Substitutions in a minibinder against an oomycete protein

The starting design is a 79-residue minibinder that lays one of its strands alongside a strand of its target, a restriction endonuclease domain-containing protein from Peronosporaceae (possibly a single domain of it). Everything said here about binding, structures and outcomes alike, comes from computational prediction and not from measurement.

Target: MVPSDSADHKWNVDDWNAFVRNESQQAMKSTHMEWCDGNILIVEFPSREHSIFCTEFDMSINANDHFRRHLNTYRDAYVETTDRRLEPDASFGPRIAPLPAGIQEYGDWHTLKVEVGCSRRWGDSPGQLDWKANQWTTFPGVRYVLCVAVWPRLARAEYKLYMVQGLNIRLDPQAPIPVVNPTPVVFDSRALLGLEPLDVLPPGFADTFTIDLYEVLTEARERGMY

Starting design: SNVRKVSKDNIEIRRFVSEDNIRHDIEITLSSGQIITIRDILDLEGRPLSLDAVPSGDIPPNVTIIISPTGDVEVYEYD

This is the structural model for those sequences.
Amino acid sequence: MVPSDSADHKWNVDDWNAFVRNESQQAMKSTHMEWCDGNILIVEFPSREHSIFCTEFDMSINANDHFRRHLNTYRDAYVETTDRRLEPDASFGPRIAPLPAGIQEYGDWHTLKVEVGCSRRWGDSPGQLDWKANQWTTFPGVRYVLCVAVWPRLARAEYKLYMVQGLNIRLDPQAPIPVVNPTPVVFDSRALLGLEPLDVLPPGFADTFTIDLYEVLTEARERGMY
Amino acid sequence: SNVRKVSKDNIEIRRFVSEDNIRHDIEITLSSGQIITIRDILDLEGRPLSLDAVPSGDIPPNVTIIISPTGDVEVYEYD
């Protein structure tokens, strides 16, 4: 008989790692699996629209020479805690500021997470953008989660920029904002760089950093030949 | 976008216990009529041994499936 208390049966990180390392008993492993809150989530791979948009976003932030030199681009690199292993659609983190407590290496410190939804857009249900953004609040050092909903052929988009208030603090609800010409998304430069509010910025940085999501959307649409 | 949690009536879970392992055969009927089949094998202590999921590009992009160690299954469809 299976107990009704699921807390007694949650898989931990060691169970997950043993599962993925078991070569002699390895069934065909879906590349669509994430591990979250002790459960296996089976999801589908992103569409071409999703991939092109993510690539163009990465290029837009790296077009700024100061941010290109001071932020590492981690793309969809997974991160892991004791009860989850998640992959963002894009991610960026500091490389110079001192590591905060609870983070052992720069590769685990991402101040900006980006989530792009093509088939799973707004909402708090598992797999939806607002749900995924709240999962990022369980990772130390995340300051922003940018969520972008896109429609087929990149015909239109909407966004939310979540500011993370602290570890394990749920995000304040927001209404989506249409991506129109222009759509400036404004970040605090110190937050992106992992600096404190009163820290001196490196030479060449303004207090804010702005990305025009309309330019990202239209460049991505052009590359997809839509 | 609208989300629909798939009814328990459309998720069939059969549990088989042998001397060596526990197997859950999971069958999910989506609103489209498509059927997704998952085989989940655990040791007798509930640790995961193997998982066979629908591996092809035929998986609808608008579905999320959540599998717990107890074999409980939640399925979400998005419009």
């Amino acid at each position: 008989m299976v107990p009704s208390d699921s807390a007694d049966h949650k898989w931990n990180v060691d169970d997950w790692n043993a599962f993925v390392r078991n070569e002699s008993q390895q069934a065909m492993k879906s590349t669509h699996m994430e591990w979250c809150d002790g459960n296996i989530l089976i999801v589908e791979f992103p569409s071409r629209e999703h991939s092109i948009f993510c690539t163009e976003f990465d290029m837009s932030i790296n077009a700024n020479d100061h941010f290109r030199r001071h932020l590492n681009t981690y793309r969809d690199a997974y991160v892991e805690t004791t009860d989850r292993r998640l992959e963002p659609d894009a991610s960026f983190g500091p490389r110079i500021a001192p590591l905060p407590a609870g983070i052992q290496e720069y590769g685990d410190w991402h101040t900006l997470k980006v989530e792009v939804g093509c088939s799973r857009r707004w909402g708090d249900s598992p797999g939806q953008l607002d749900w995924k953004a709240n999962q990022w609040t369980t990772f130390p050092g995340v300051r922003y989660v940018l969520c972008v909903a896109v429609w087929p052929r990149l015909a239109r988009a909407e966004y939310k920029l979540y500011m993370v208030q602290g570890l394990n603090i749920r995000l304040d609800p927001q209404a989506p904002i249409p991506v129109v010409n222009p759509t400036p998304v404004v970040f605090d430069s110190r937050a992106l760089l992992g600096l404190e509010p009163l820290d001196v910025l490196p030479p060449g940085f303004a207090d804010t950093f702005t990305i025009d999501l309309y330019e990202v959307l239209t460049e991505a649409r052009e590359r997809g030949m839509y | 976008s609208n989300v629909r949690k798939v009814s328990k009536d459309n998720i069939e879970i059969r549990r088989f216990v042998s001397e060596d392992n526990i197997r859950h055969d999971i069958e999910i009927t989506l609103s489209s009529g498509q059927i997704i089949t998952i085989r989940d094998i655990l040791d007798l202590e509930g640790r995961p041994l193997s998982l066979d999921a629908v591996p092809s590009g035929d998986i609808p992009p608008n579905v999320t499936i959540i599998i717990s160690p107890t074999g409980d299954v939640e399925v979400y469809e998005y419009d």

Binder I65 and I67 form backbone hydrogen bonds with target I42 and I40. Binder L51 sits against a hydrophobic patch of target F19, M33, I40 and I42, while binder P48 meets target W11, D15 and F19. Binder Y76 and Y78 lie along the target loop around P126. Each mutant is made from, and compared with, the best design so far, called the template. Substitutions always refer to the binder.

The mutant combining S1M, R15A and L51E is predicted to bind much more weakly, and cannot be placed reliably on the target. In the template, binder S1 only grazes target W122 and Q128, and binder R15 has no consistent partner. Putting a charged glutamate into the hydrophobic patch occupied by binder L51 is the likeliest cause, although the three substitutions are not separated.

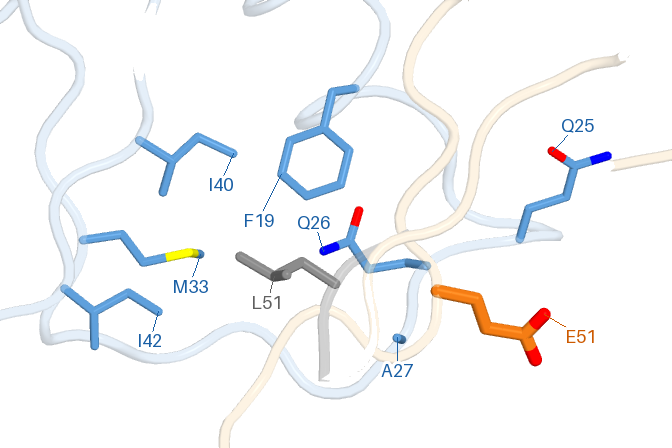
L51E, with the mutant laid onto the earlier pose near target F19, M33, I40 and I42; in close-ups the old side chain is gray, the new one orange and target residues blue. Throughout, dashed lines are the polar contacts of just the one model drawn; a bond that most other predictions lack is treated as absent in the text.

With T64S, predicted affinity decreases. The threonine, in the binder's pairing strand, hydrogen-bonds to target R120, whereas the mutant has no dependable bound pose. Serine keeps the hydroxyl, so the lost methyl group may matter, either for its bulk or for its support of the strand.

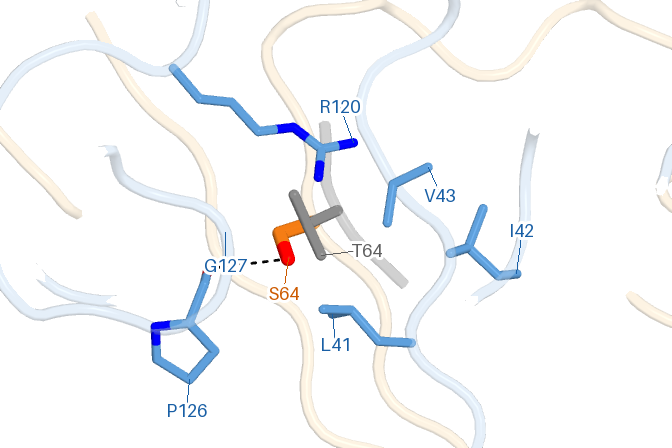
T64S among target L41, V43, R120 and P126.

D40F is computed to be strongly favorable, and the mutant becomes the template. The aspartate, on a binder strand, has no lasting contact with the target, but the phenylalanine reaches target W11 and I40. Replacing a charge with an aromatic ring probably extends the hydrophobic interface, outweighing a lost contact between binder P61 and target E44.

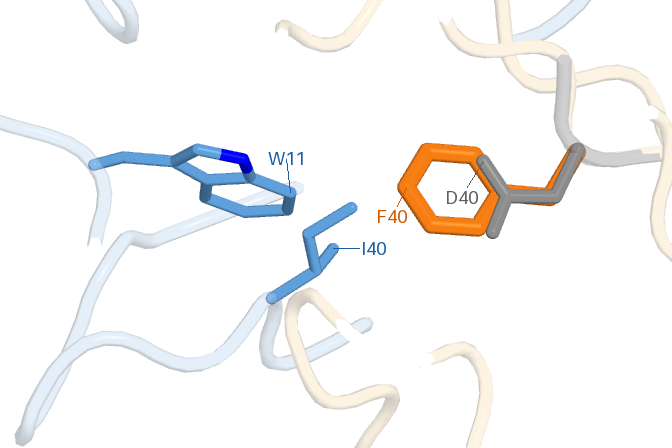
D40F beside target W11 and I40.

The loop substitution P48N is computed to be strongly unfavorable. The proline rests against target W11 and F19, while the asparagine meets target Q25 in an altered pose. Binder F40 and L51 both lose target I40, and the backbone hydrogen bond from binder G46 to target W11 disappears. New contacts with target W11 and W16 do not compensate, suggesting that the rigid, nonpolar proline helps seat the binder.

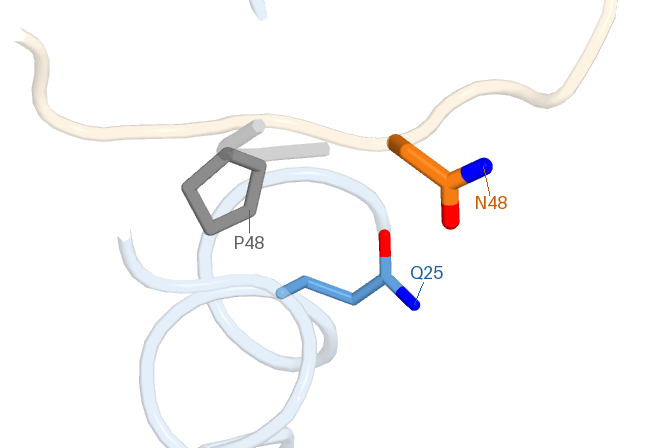
P48N near target Q25, with the old binder laid onto the new pose.

Predicted affinity increases with D52T, which is carried forward. Both side chains touch target A27, and the neighboring binder L51 picks up a contact with target I42. Threonine is uncharged and well suited to a strand, so it may position that leucine better.

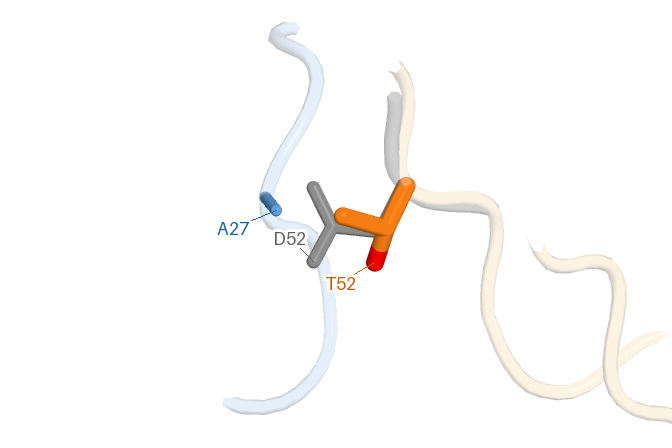
D52T next to target A27.

The R47N mutant is predicted to bind more weakly. The arginine, in a binder loop, lies against target D15, whereas the shorter asparagine only brushes target D15 and W11. A long, positive side chain plausibly suits this acidic neighbor better. Binder P69 and T70 also lose their contacts with target G38 and H9, respectively.

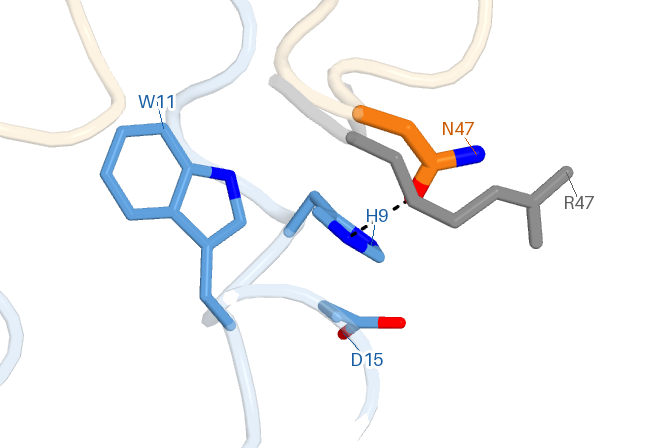
R47N with target H9, W11 and D15.

Y76F leaves predicted affinity essentially unchanged, so the template is retained. Either ring, presented by the binder's last strand, rests on target P126, which suggests that the hydroxyl contributes little.

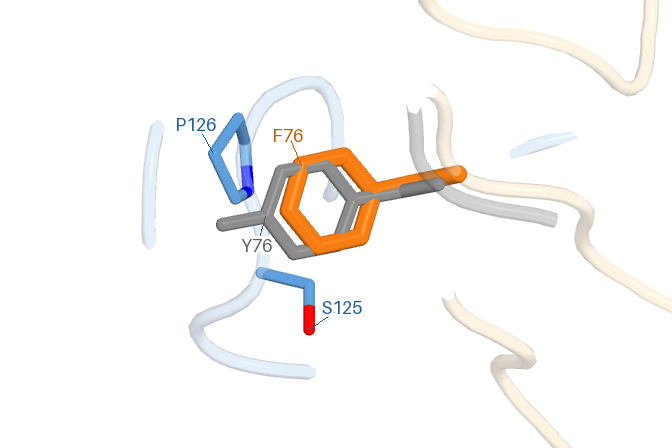
Y76F beside target S125 and P126.

T70S is computed to be neutral and is not adopted. The threonine, in a binder loop, contacts target H9, while the serine just reaches target A7. Binder P69 also loses target H9 and G38, so these contacts appear dispensable in this pose.

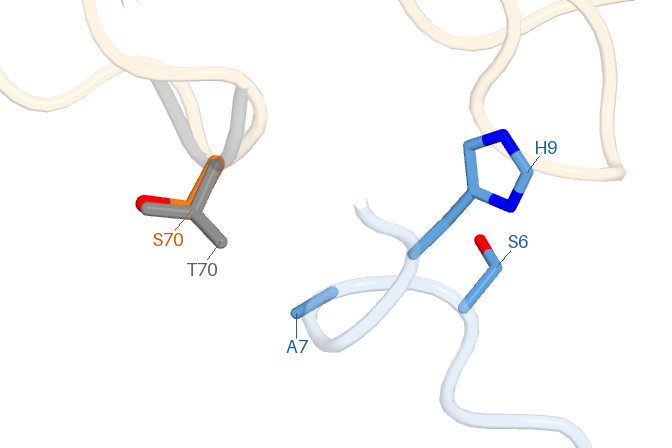
T70S near target S6, A7 and H9.

For S68A, predicted affinity stays about the same, as does the template. The serine, at the end of the binder's pairing strand, skims target W11 and N39, and the alanine skims only N39. The hydroxyl seems to do little, and contacts from the adjoining binder loop to target G38 and H9 again vanish without evident cost.

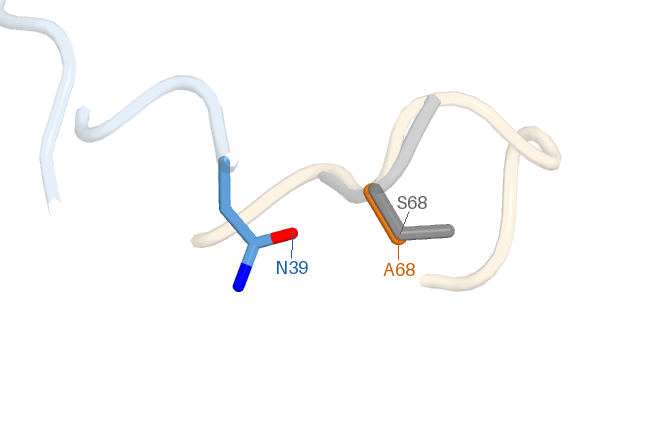
S68A beside target N39.

The Y78F mutant is predicted to bind about as tightly as the template and is set aside. The ring, near the binder's C terminus, keeps its contacts with target R120 and Q128 but can no longer hydrogen-bond to the backbone of target P126. Binder T64 gains hydrogen bonds to that backbone and to target R120, which may offset the loss.

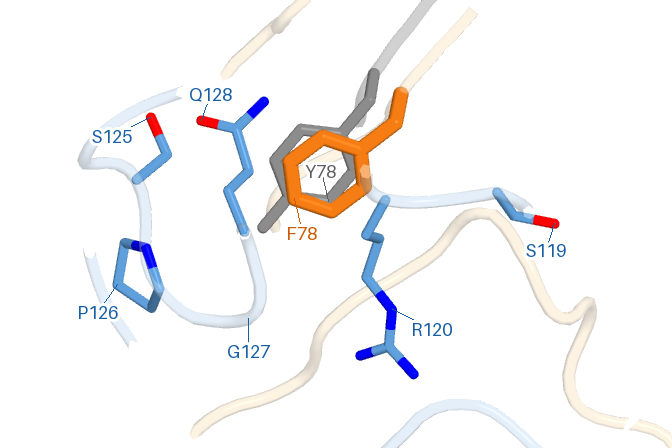
Y78F with target R120, P126 and Q128.

I67L is computed to be unfavorable. The leucine keeps the binder's backbone hydrogen bond with target I40 and adds a contact with target I42, while binder P69 and T70 lose their contacts with target H9 and G38. Similar losses occur in neutral mutants, so the contacts do not explain the result. The β-branched isoleucine may simply hold the pairing strand in better shape.

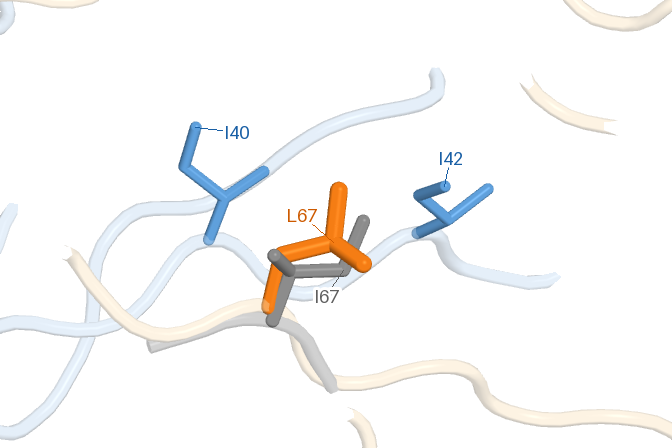
I67L against target I40 and I42.

With T64K, predicted affinity is little changed and the template stands. The threonine here contacts target L41. The lysine retains that contact, adds target V43, and hydrogen-bonds to target S125 and the backbone of P126. The binder also moves, bringing its I36 to target F45 but taking its L51 away from target F19 and M28, so gains and losses may cancel.

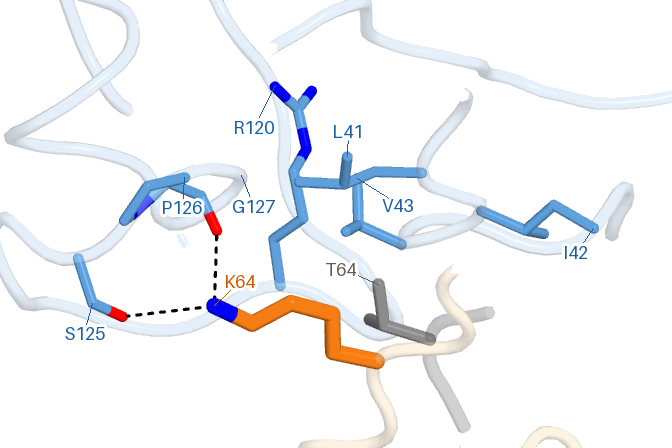
T64K among target L41, V43, S125 and P126.

T64L is likewise computed to be neutral and is not kept. The leucine adds target P126 to the existing L41 contact, and the binder resettles with its I36, P55 and P60 against target F45, giving up contacts with target A27, M28 and S125. Position 64 thus appears to tolerate larger side chains, charged or nonpolar, although the smaller serine fares worse in the starting design.

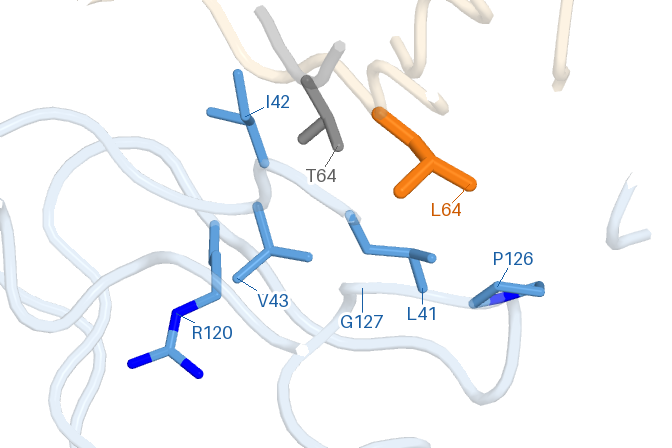
T64L beside target L41 and P126.

The mutant combining L42N, N62A and T70S is predicted to bind more tightly and becomes the template. At binder strand position 42, a nonpolar contact with target W11 gives way to a hydrogen bond with it. Binder loop position 62 barely reaches target S119 before or after, and binder S70 trades the threonine's contact with target H9 for glancing ones with S6, H9 and K10.

The binder adopts a different pose in which its R15 pairs with the backbone of target S4, although binder G46 loses its hydrogen bond to target W11 and binder L51 loses target M28 and I42. Engaging the target's N-terminal segment may account for the gain. T70S alone is neutral and the other two substitutions are not isolated, so none can take the credit.

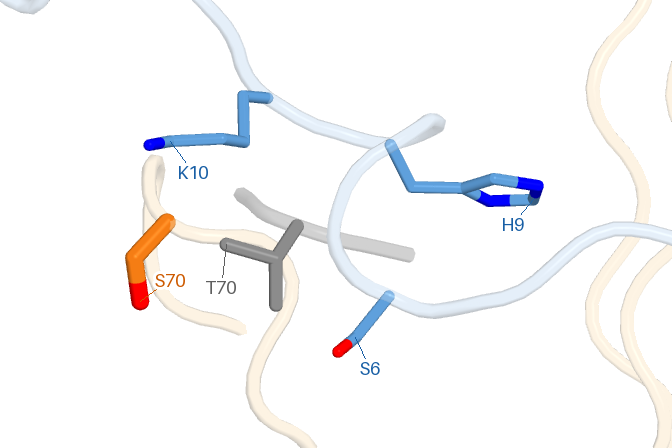
T70S near target S6, H9 and K10.

When R15Q, F40Y and Y76F are combined, predicted affinity decreases. Binder R15 runs along target S4, D5, S6 and H9, but the glutamine makes no stable contact, and binder F16 and V17 also release target S4. The tyrosine at binder position 40 keeps target W11 but loses W16, and the phenylalanine at 76 keeps target P126 but loses S125. Y76F alone is neutral in an earlier template, so the other two are likelier causes, though their effects cannot be told apart.

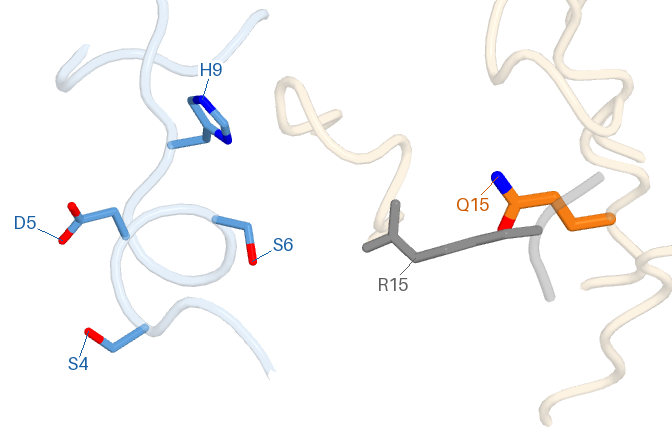
R15Q with target S4, D5, S6 and H9.

The P69S mutant is predicted to bind much more weakly. In the template, this binder loop proline forms a backbone hydrogen bond with target W11 and nestles against target V13 and W16. The serine contacts only target K10, and binder R15 loses its pairing with target S4. New contacts with target S30 and I42 do not make up for this. The proline probably both fills a nonpolar site and stiffens the loop.

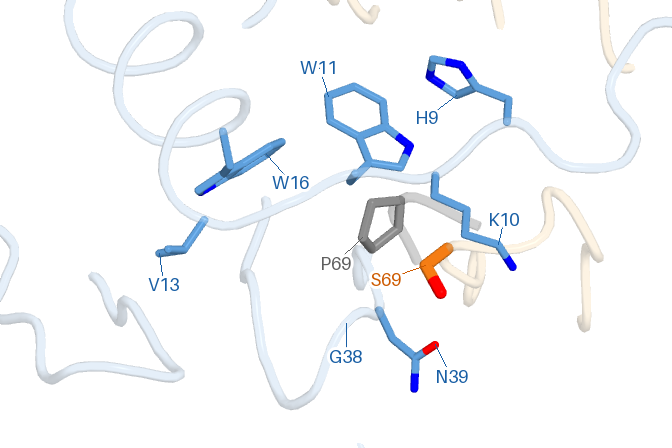
P69S among target K10, W11, V13 and W16.

The best design overall carries D40F, L42N, D52T, N62A and T70S. It has a confidently modelled interface and is predicted to bind much more tightly than the starting design.

Final design: SNVRKVSKDNIEIRRFVSEDNIRHDIEITLSSGQIITIRFINDLEGRPLSLTAVPSGDIPPAVTIIISPSGDVEVYEYD

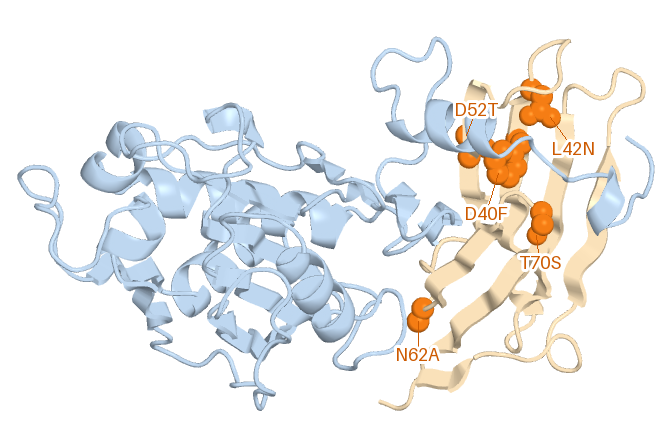
The final complex, with the target pale blue, the binder pale orange and side chains that differ from the start as orange spheres.

The predictions favor a binder that pairs its I65 and I67 with the target strand at I40 to I42 and covers the adjacent hydrophobic surface. On the binder, that means phenylalanine at 40 against target W11 and W16, prolines at 48 and 69 on the same aromatic region, and probably leucine at 51 against target F19, M33 and I40. Isoleucine is preferred to leucine at 67, threonine to aspartate at 52, and arginine to asparagine at 47, near target D15. Asparagine at 42 and arginine at 15, which contact target W11 and the N-terminal segment, belong to the best design but are supported only by combined mutants.

Binder positions 68 and 70 accept the small replacements tried, 76 and 78 accept either tyrosine or phenylalanine, and 64 accepts threonine, lysine or leucine. The predictions argue against polar replacements for the two prolines, serine at 64, and charged side chains facing the target's hydrophobic patch.